Substitutions in a nanobody against an N-acetyltransferase domain-containing protein

The starting design is a 125-residue nanobody that sits against its target, an N-acetyltransferase domain-containing protein, mainly through its CDR3 loop. Every structure and outcome here is computed; nothing has been measured.

Target sequence: MEIKLYEKQYFDQLCVVMDMARMQELKSENLEPVFVALKEAPYLEYFLSCKIYVAIKKGRLVGFIGFKPGKIEFIYIDPNEQNKGIATKLMEKVITELQRPIRLEVFTNNEQAKALYEKFGFQTIETIIENWSDEYPVKFSQDTMELR

Starting nanobody: DVQLVESGGGLVQPGGSLRLSCAASGFHSSIMTMGWFRQAPGKEREFIGAIENPGGRTYYAISERGRFTISRDNSKNTLYLQMNSLRPEDTAVYYCAAITYYIREGDTEEAYNYWGQGTLVTVSS

A model of the two together, with the target as the first chain:
């Protein structure tokens, strides 16, 4: 498995993994109706403005991590490749590169993701409850976690 | 599509005050955050501050220490920037911008997917 910088040739594969993993995440929070495919998302430009590492396994993209100075913005693993240490390797790559403190946001009830972050030393510093949007005013809870 | 129109720019003397307005039209109900940016001649565009919808939480760039205040008129979907104690260094084109998706903090220009055309503020004696 190789970890390398994102390149435009990976865009279609990245969208496939993002859409599958994001739908899995939203279903676990009862937020399925807010799903938008990455190619159609209003945040696509912001997403691509991040620095992105991709995990490649025999020519296939199996996961990726996006970040900015001081912040991990997203990490997604192909649902069929989860629990194989891919997320751990992506986190290791980014944490050695970013200056401390490092922050991230995660759904409060996403126990699997939080367990991963806690293993790296992240601690919850804030929990908030917000409405998703004016069009979908369903409350969700989100943690800010920090690695000092 | 969201359309943003700034107004209220102009010439003002040092120490003076100015209130900028930003009228949002089009797809109002999807706006999650509205923000102000400025670009001085020869400089990068910089974040001033933002206000969230709903809730009205405001946040500002560290460099804007109490001289600028962001507010909104809920009935008109209008964002305001009140600028006090103006200095020549505040001379810039001021931009209104909007985010139509959830983000914890929109303090970078890449987060904003809609932009106004800008209004010029000149602070000169």
């Amino acid at each position: 498995m190789e970890i390398k910088l994102y390149e435009k040739q990976y865009f279609d594969q990245l969208c496939v993994v993002m859409d599958m993993a994001r739908m899995q995440e939203l279903k676990s929070e009862n937020l399925e109706p807010v799903f938008v495919a990455l190619k159609e998302a209003p945040y696509l430009e912001y997403f691509l403005s991040c620095k992105i590492y991709v995990a490649i396994k025999k020519g296939r993209l199996v996961g990726f991590i996006g970040f900015k100075p001081g912040k991990i913005e997203f990490i997604y693993i192909d649902p069929n490749e989860q629990n194989k240490g891919i997320a751990t390797k992506l986190m290791e790559k980014v944490i050695t590169e970013l200056q401390r403190p490092i922050r991230l946001e995660v759904f409060t009830n996403n126990e699997q993701a939080k367990a991963l972050y806690e293993k790296f030393g992240f601690q919850t510093i804030e929990t908030i409850i917000e409405n998703w949007s004016d069009e979908y005013p369903v409350k969700f809870s989100q943690d800010t976690m920090e690695l000092r | 599509d969201v359309q943003l129109v700034e107004s209220g720019g102009g010439l003002v003397q040092p120490g003076g005050s100015l209130r900028l307005s930003c009228a949002a039209s089009g797809f109002h109900s999807s706006i999650m955050t509205m923000g102000w940016f400025r670009q001085a001649p020869g400089k990068e565009r910089e974040f001033i501050g933002a206000i969230e919808n709903p809730g009205g939480r405001t946040y500002y760039a560290i460099s804007e220490r109490g001289r600028f205040t962001i507010s909104r008129d809920n009935s008109k979907n209008t964002l305001y920037l009140q600028m006090n104690s103006l200095r020549p260094e505040d001379t810039a084109v001021y931009y209104c911008a909007a985010i139509t998706y959830y983000i914890r903090e929109g303090d970078t220009e890449e987060a904003y997917n809609y932009w106004g055309q800008g209004t010029l503020v000149t602070v000169s004696s």

Numbering runs sequentially along each chain, without an antibody scheme. In CDR3, Tyr101 rests on target Pro42 and Tyr43, Ile103 and Ala111 on target Tyr46, and Glu110 on target Ser49. Binder Tyr102 meets target Glu130, Phe140 and Gln142, while binder Arg104 meets target Glu105, Glu126 and Ile128. From CDR1, Ser30 and Met32 reach target Glu135 and Ser133. Each variant is made from the incumbent, the best design so far, and compared with it.

Would the p.Thr108Asp variant bind less well than the start? No, it is predicted to bind better, and becomes the incumbent. In CDR3, threonine only grazes target Tyr46, whereas aspartate forms a salt bridge with target Lys68. Binder Glu110 also gains a bridge to that lysine, so charge pairing probably explains the improvement.

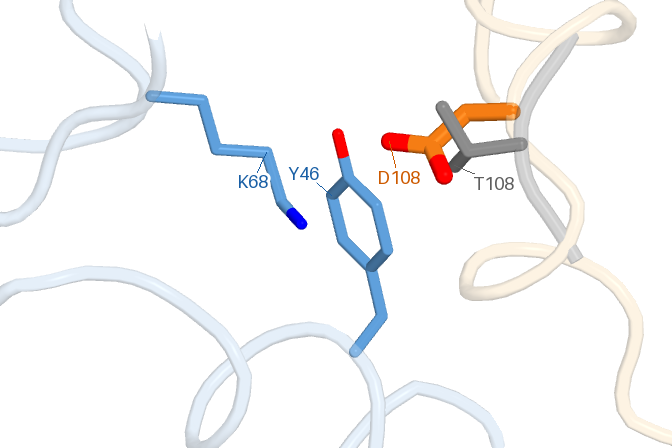
The p.Thr108Asp substitution, with the old side chain gray, the new one orange, and target Tyr46 and Lys68 blue. Here and below, any dashes link polar atoms that lie close in one sampled model; a bond that most other predictions lack is treated as absent in the text.

Would p.Arg104Phe make the binder better? Probably not; it looks far worse. This CDR3 arginine lies along target Glu105 and Ile128 and pairs with the charge of target Glu126. Phenylalanine offers that acidic patch no positive charge, a likely cost, though the variant cannot be placed reliably enough to read its contacts.

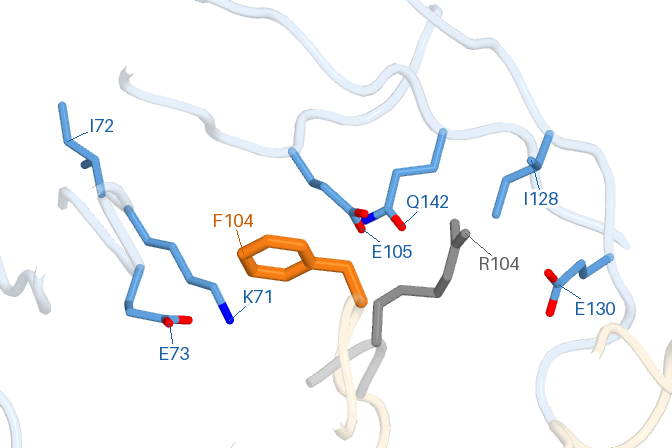
The p.Arg104Phe substitution with target Glu105, Ile128 and Gln142.

Does p.Arg104Ser favour binding or disfavour it? It is predicted to disfavour it strongly. Again no trustworthy pose emerges. Serine is polar but short and neutral, so it presumably replaces neither arginine's packing nor its bridge to target Glu126.

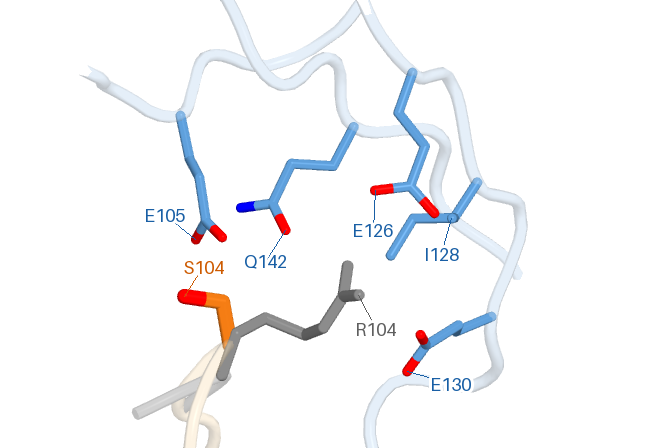
The p.Arg104Ser variant laid onto the earlier pose, with target Glu105, Glu126 and Ile128.

Would the p.His28Asn variant bind less well than the incumbent? No, about as well in the prediction, and it is not kept. Either residue at this CDR1 position merely brushes target Glu135, so there seems little to gain or lose.

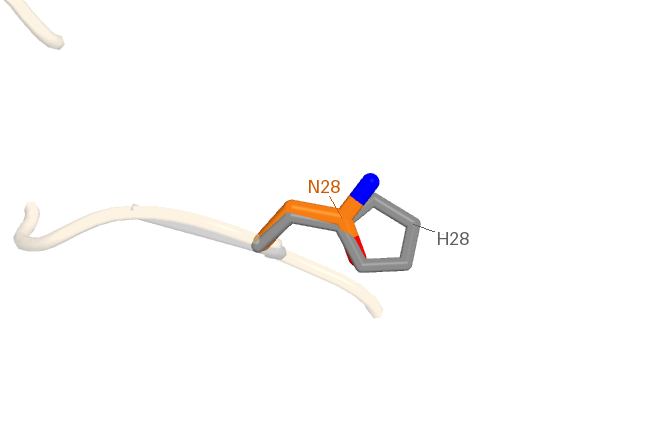
The p.His28Asn substitution, with no target residue near enough to draw.

Would p.Glu52Arg improve the binder? Probably, yes, and it is carried forward. The CDR2 glutamate has no stable target contact, while arginine forms a salt bridge with target Glu130. Reversing the charge plausibly suits this acidic neighbourhood. Binder Tyr102 also gains packing against target Trp132, and binder Arg104 a hydrogen bond to target Thr144.

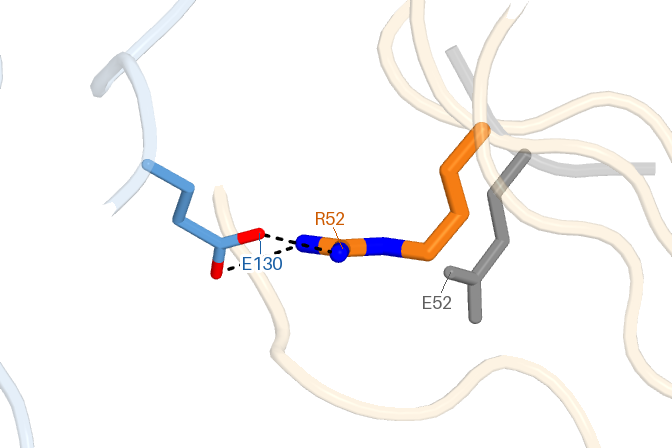
The p.Glu52Arg substitution with target Glu130.

Does p.Ala111Phe favour predicted binding or disfavour it? Neither, it seems, so alanine stays. Both side chains lean on target Tyr46 from CDR3. Binder Pro54 gains contact with target Ser133, but binder Ile103 loses its contact with that tyrosine, so the changes may cancel.

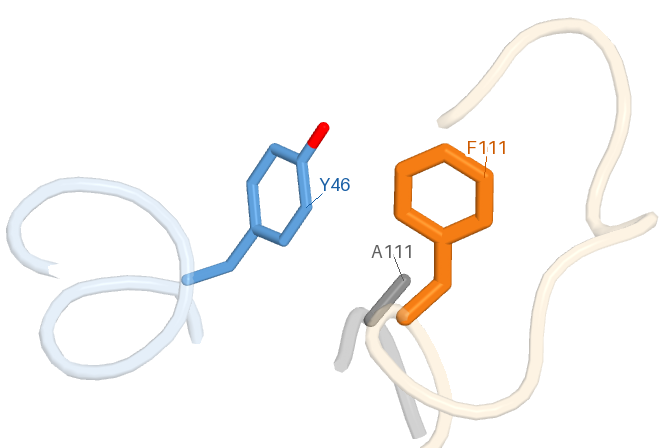
The p.Ala111Phe substitution with target Tyr46.

Would the p.Arg104Trp variant bind less well than the incumbent? Yes, less well, as modelled. Arginine by now hydrogen-bonds to target Gln142 and Thr144 besides bridging to Glu126. Tryptophan lies against target Glu73 and Glu105 but makes none of those polar links, and its bulk apparently cannot compensate.

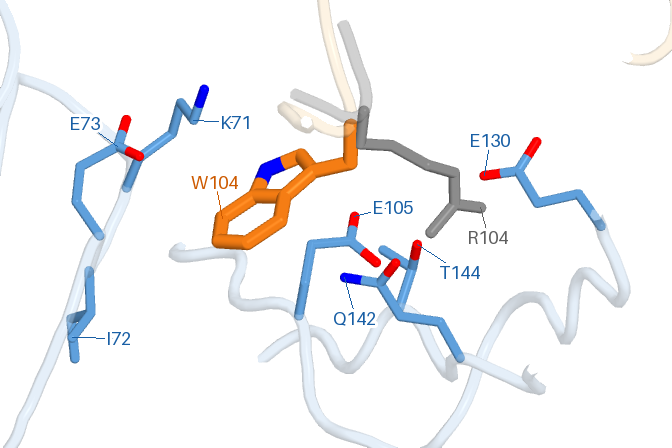
The p.Arg104Trp substitution with target Glu73, Glu105, Gln142 and Thr144.

Would p.Arg52Pro make the binder better? Probably not; it looks worse. The salt bridge to target Glu130 disappears, and proline, like the original glutamate, finds no lasting partner. This suggests that arginine contributes something of its own, beyond removing a negative charge.

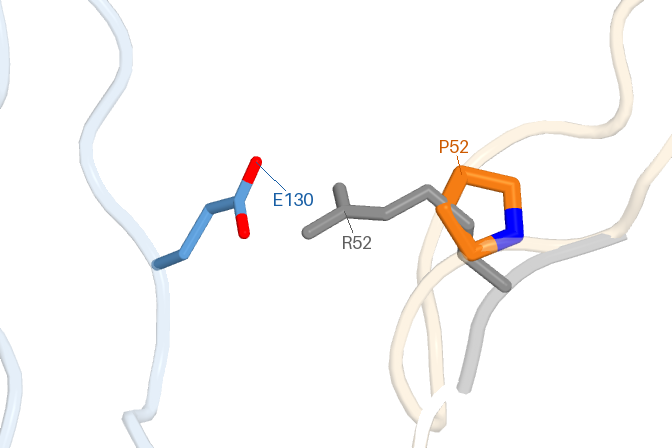
The p.Arg52Pro substitution with target Glu130.

Does p.Arg104Phe favour binding or disfavour it now that the binder carries Arg52? The prediction strongly disfavours it. The ring preserves packing against target Glu105 and Ile128 but loses the polar links to target Glu126, Gln142 and Thr144. Covering the same residues appears insufficient.

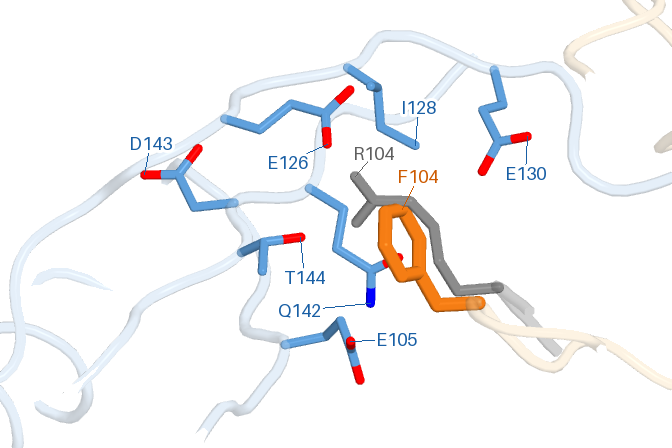
The p.Arg104Phe substitution with target Glu105, Glu126, Ile128 and Thr144.

Would the p.Tyr102Val variant bind less well than the incumbent? Yes, weaker binding is predicted. This CDR3 tyrosine hydrogen-bonds to target Glu130 and Gln142 and nestles against target Glu130, Trp132 and Phe140. Valine retains only the tryptophan contact, probably because it lacks both the ring's reach and the hydroxyl.

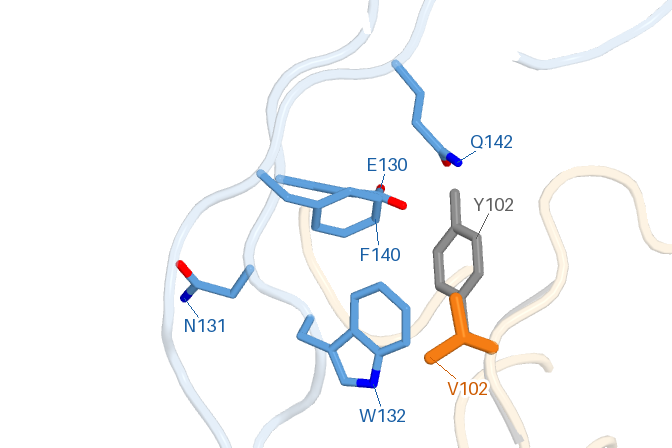
The p.Tyr102Val substitution with target Glu130, Trp132, Phe140 and Gln142.

Would p.Pro54Ser make the binder better? Probably, yes, and this variant becomes the incumbent. In CDR2, proline hardly reaches target Asp134, whereas serine hydrogen-bonds to it and fits against both it and target Ser133. Binder Arg52 also gains hydrogen bonds to the backbone of target Asn131 and Trp132. A small hydrogen-bond donor with a freer backbone may let CDR2 settle against this target loop.

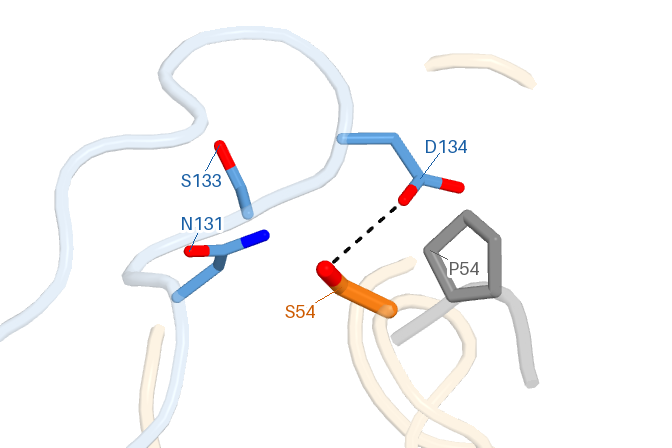
The p.Pro54Ser substitution, the old binder laid onto the new pose, with target Asn131, Ser133 and Asp134.

Does p.Ser29Phe favour binding or disfavour it? It disfavours it heavily, as computed. The CDR1 serine skims target Glu135, while phenylalanine reaches target Pro42. Despite some added packing elsewhere, binder Arg52 loses its bonds to the target backbone and binder Ser54 leaves target Ser133. The bulky ring may shift the binder at CDR2's expense.

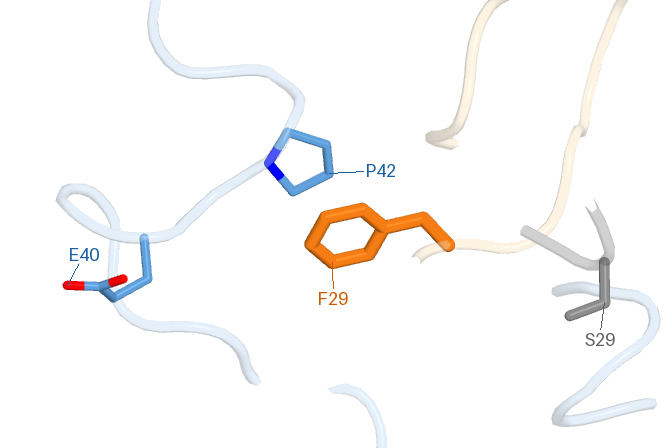
The p.Ser29Phe substitution, the old binder laid onto the new pose, with target Glu40 and Pro42.

Would the p.Glu110Tyr variant bind less well than the incumbent? Yes, that is the prediction. The CDR3 glutamate rests on target Tyr46 and pairs with target Lys68. Tyrosine spreads across target Glu45, Tyr46 and Ser49 but gives up the salt bridge, and binder Arg52 again loses its bonds to the target backbone. Wider packing and new salt bridges elsewhere seem not to repay those losses.

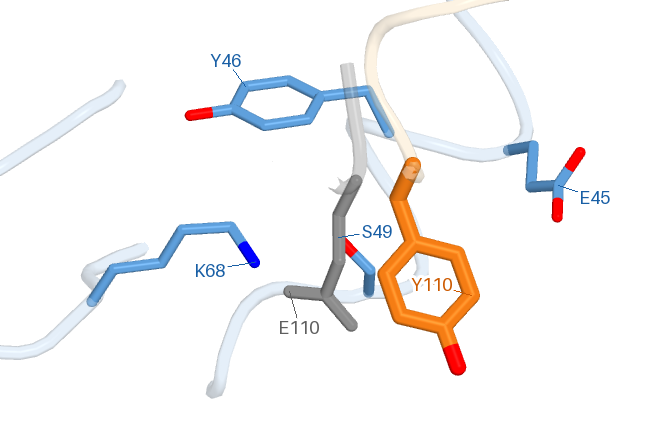
The p.Glu110Tyr substitution with target Glu45, Tyr46, Ser49 and Lys68.

Would p.Tyr102Phe improve the binder? Probably not; it looks far worse. The ring still meets target Trp132 and Phe140, but without the hydroxyl its hydrogen bonds to target Glu130 and Gln142 vanish. Binder Ser54 and Arg104 also lose hydrogen bonds, to target Asp134 and Gln142 respectively. The hydroxyl probably supports a wider polar network, though the contacts do not clearly explain why valine's setback is smaller.

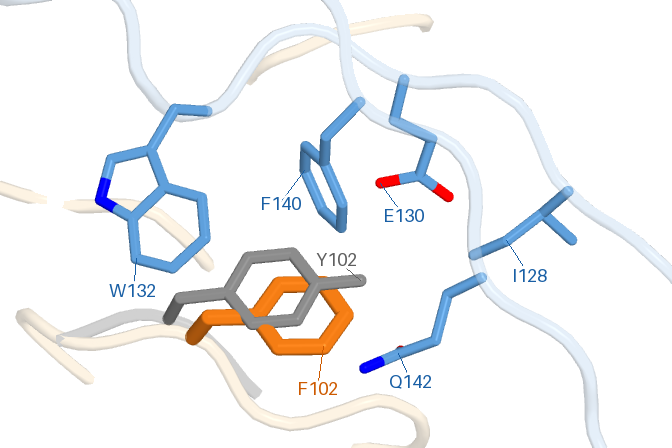
The p.Tyr102Phe substitution with target Glu130, Trp132, Phe140 and Gln142.

Does p.Tyr101Trp favour modelled binding or disfavour it? Neither, apparently, and tyrosine stays. In CDR3, tryptophan keeps the contacts with target Pro42 and Tyr43 and adds target Tyr46. This patch seems to accept either aromatic without rewarding the larger one.

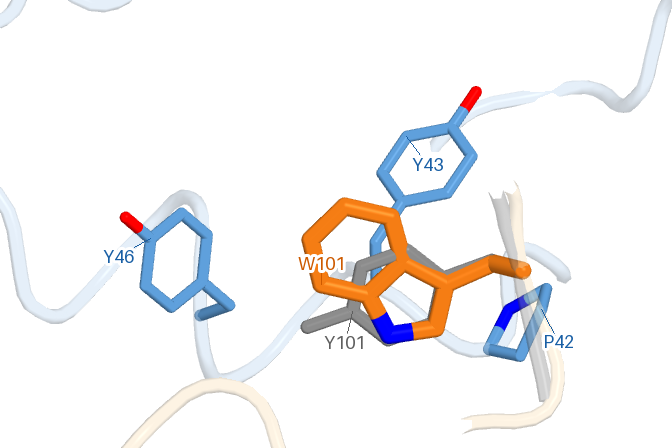
The p.Tyr101Trp substitution with target Pro42, Tyr43 and Tyr46.

Would p.Arg104Phe, with binder Ser54 in place, bind less well than the incumbent? Yes, far less well in the prediction. Of arginine's partners, phenylalanine keeps only target Glu105, and binder Arg52 and Ser54 lose their hydrogen bonds to the target loop. The revised CDR2 does not appear to make Arg104 dispensable to the binder.

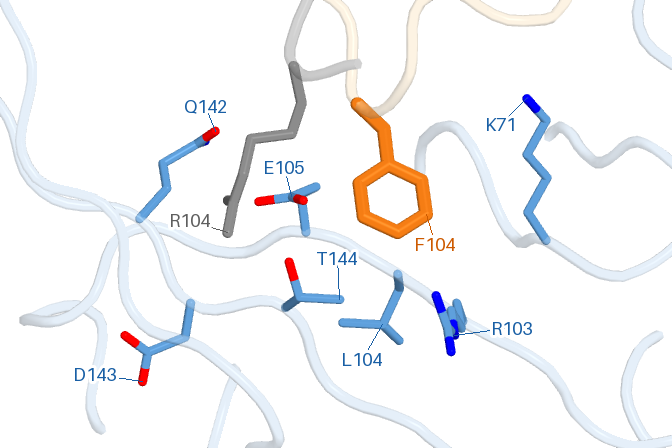
The p.Arg104Phe substitution with target Lys71, Glu105, Gln142 and Thr144.

Would p.Arg104Leu make the binder better? Probably not; it looks much worse. Leucine matches arginine's packing against target Glu105 and Ile128, but cannot bridge to target Glu126 or reproduce the hydrogen bonds to target Gln142 and Thr144. As with every replacement here, the missing charged tip is the likely cause.

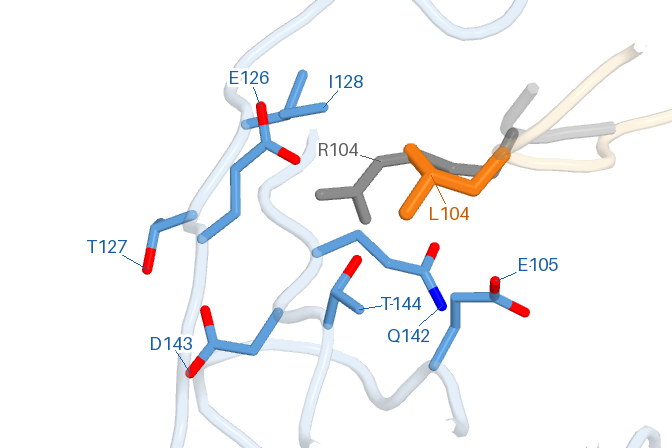
The p.Arg104Leu substitution with target Glu105, Glu126, Ile128 and Gln142.

The best design overall is p.Glu52Arg + p.Pro54Ser + p.Thr108Asp, predicted to bind far better than the start through a confidently modelled interface.

Final nanobody: DVQLVESGGGLVQPGGSLRLSCAASGFHSSIMTMGWFRQAPGKEREFIGAIRNSGGRTYYAISERGRFTISRDNSKNTLYLQMNSLRPEDTAVYYCAAITYYIREGDDEEAYNYWGQGTLVTVSS

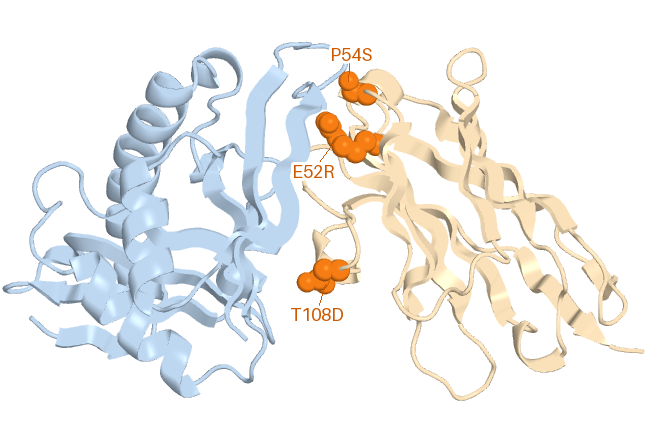
The whole final complex, target pale blue and binder pale orange, with side chains that differ from the start as orange spheres.

What does this target want from a binder? The predictions favour matched charges and hydrogen bonds. Facing the target's acidic strand, they favour arginine at binder positions 104 and 52, paired with target Glu126 and Glu130. At binder position 102 they favour tyrosine, with its ring against target Trp132 and Phe140 and its hydroxyl available to Glu130 and Gln142. They also favour acidic side chains at binder positions 108 and 110 around target Lys68, and a small donor such as serine at 54 beside target Asp134.

Either tyrosine or tryptophan serves at binder position 101, and the substitutions at 28 and 111 make little predicted difference. What the predictions disfavour is a bulky ring at binder position 29, removing the hydroxyl at 102, and trading the charged side chains at 52, 104 or 110 for neutral ones, even when the replacement packs against the target.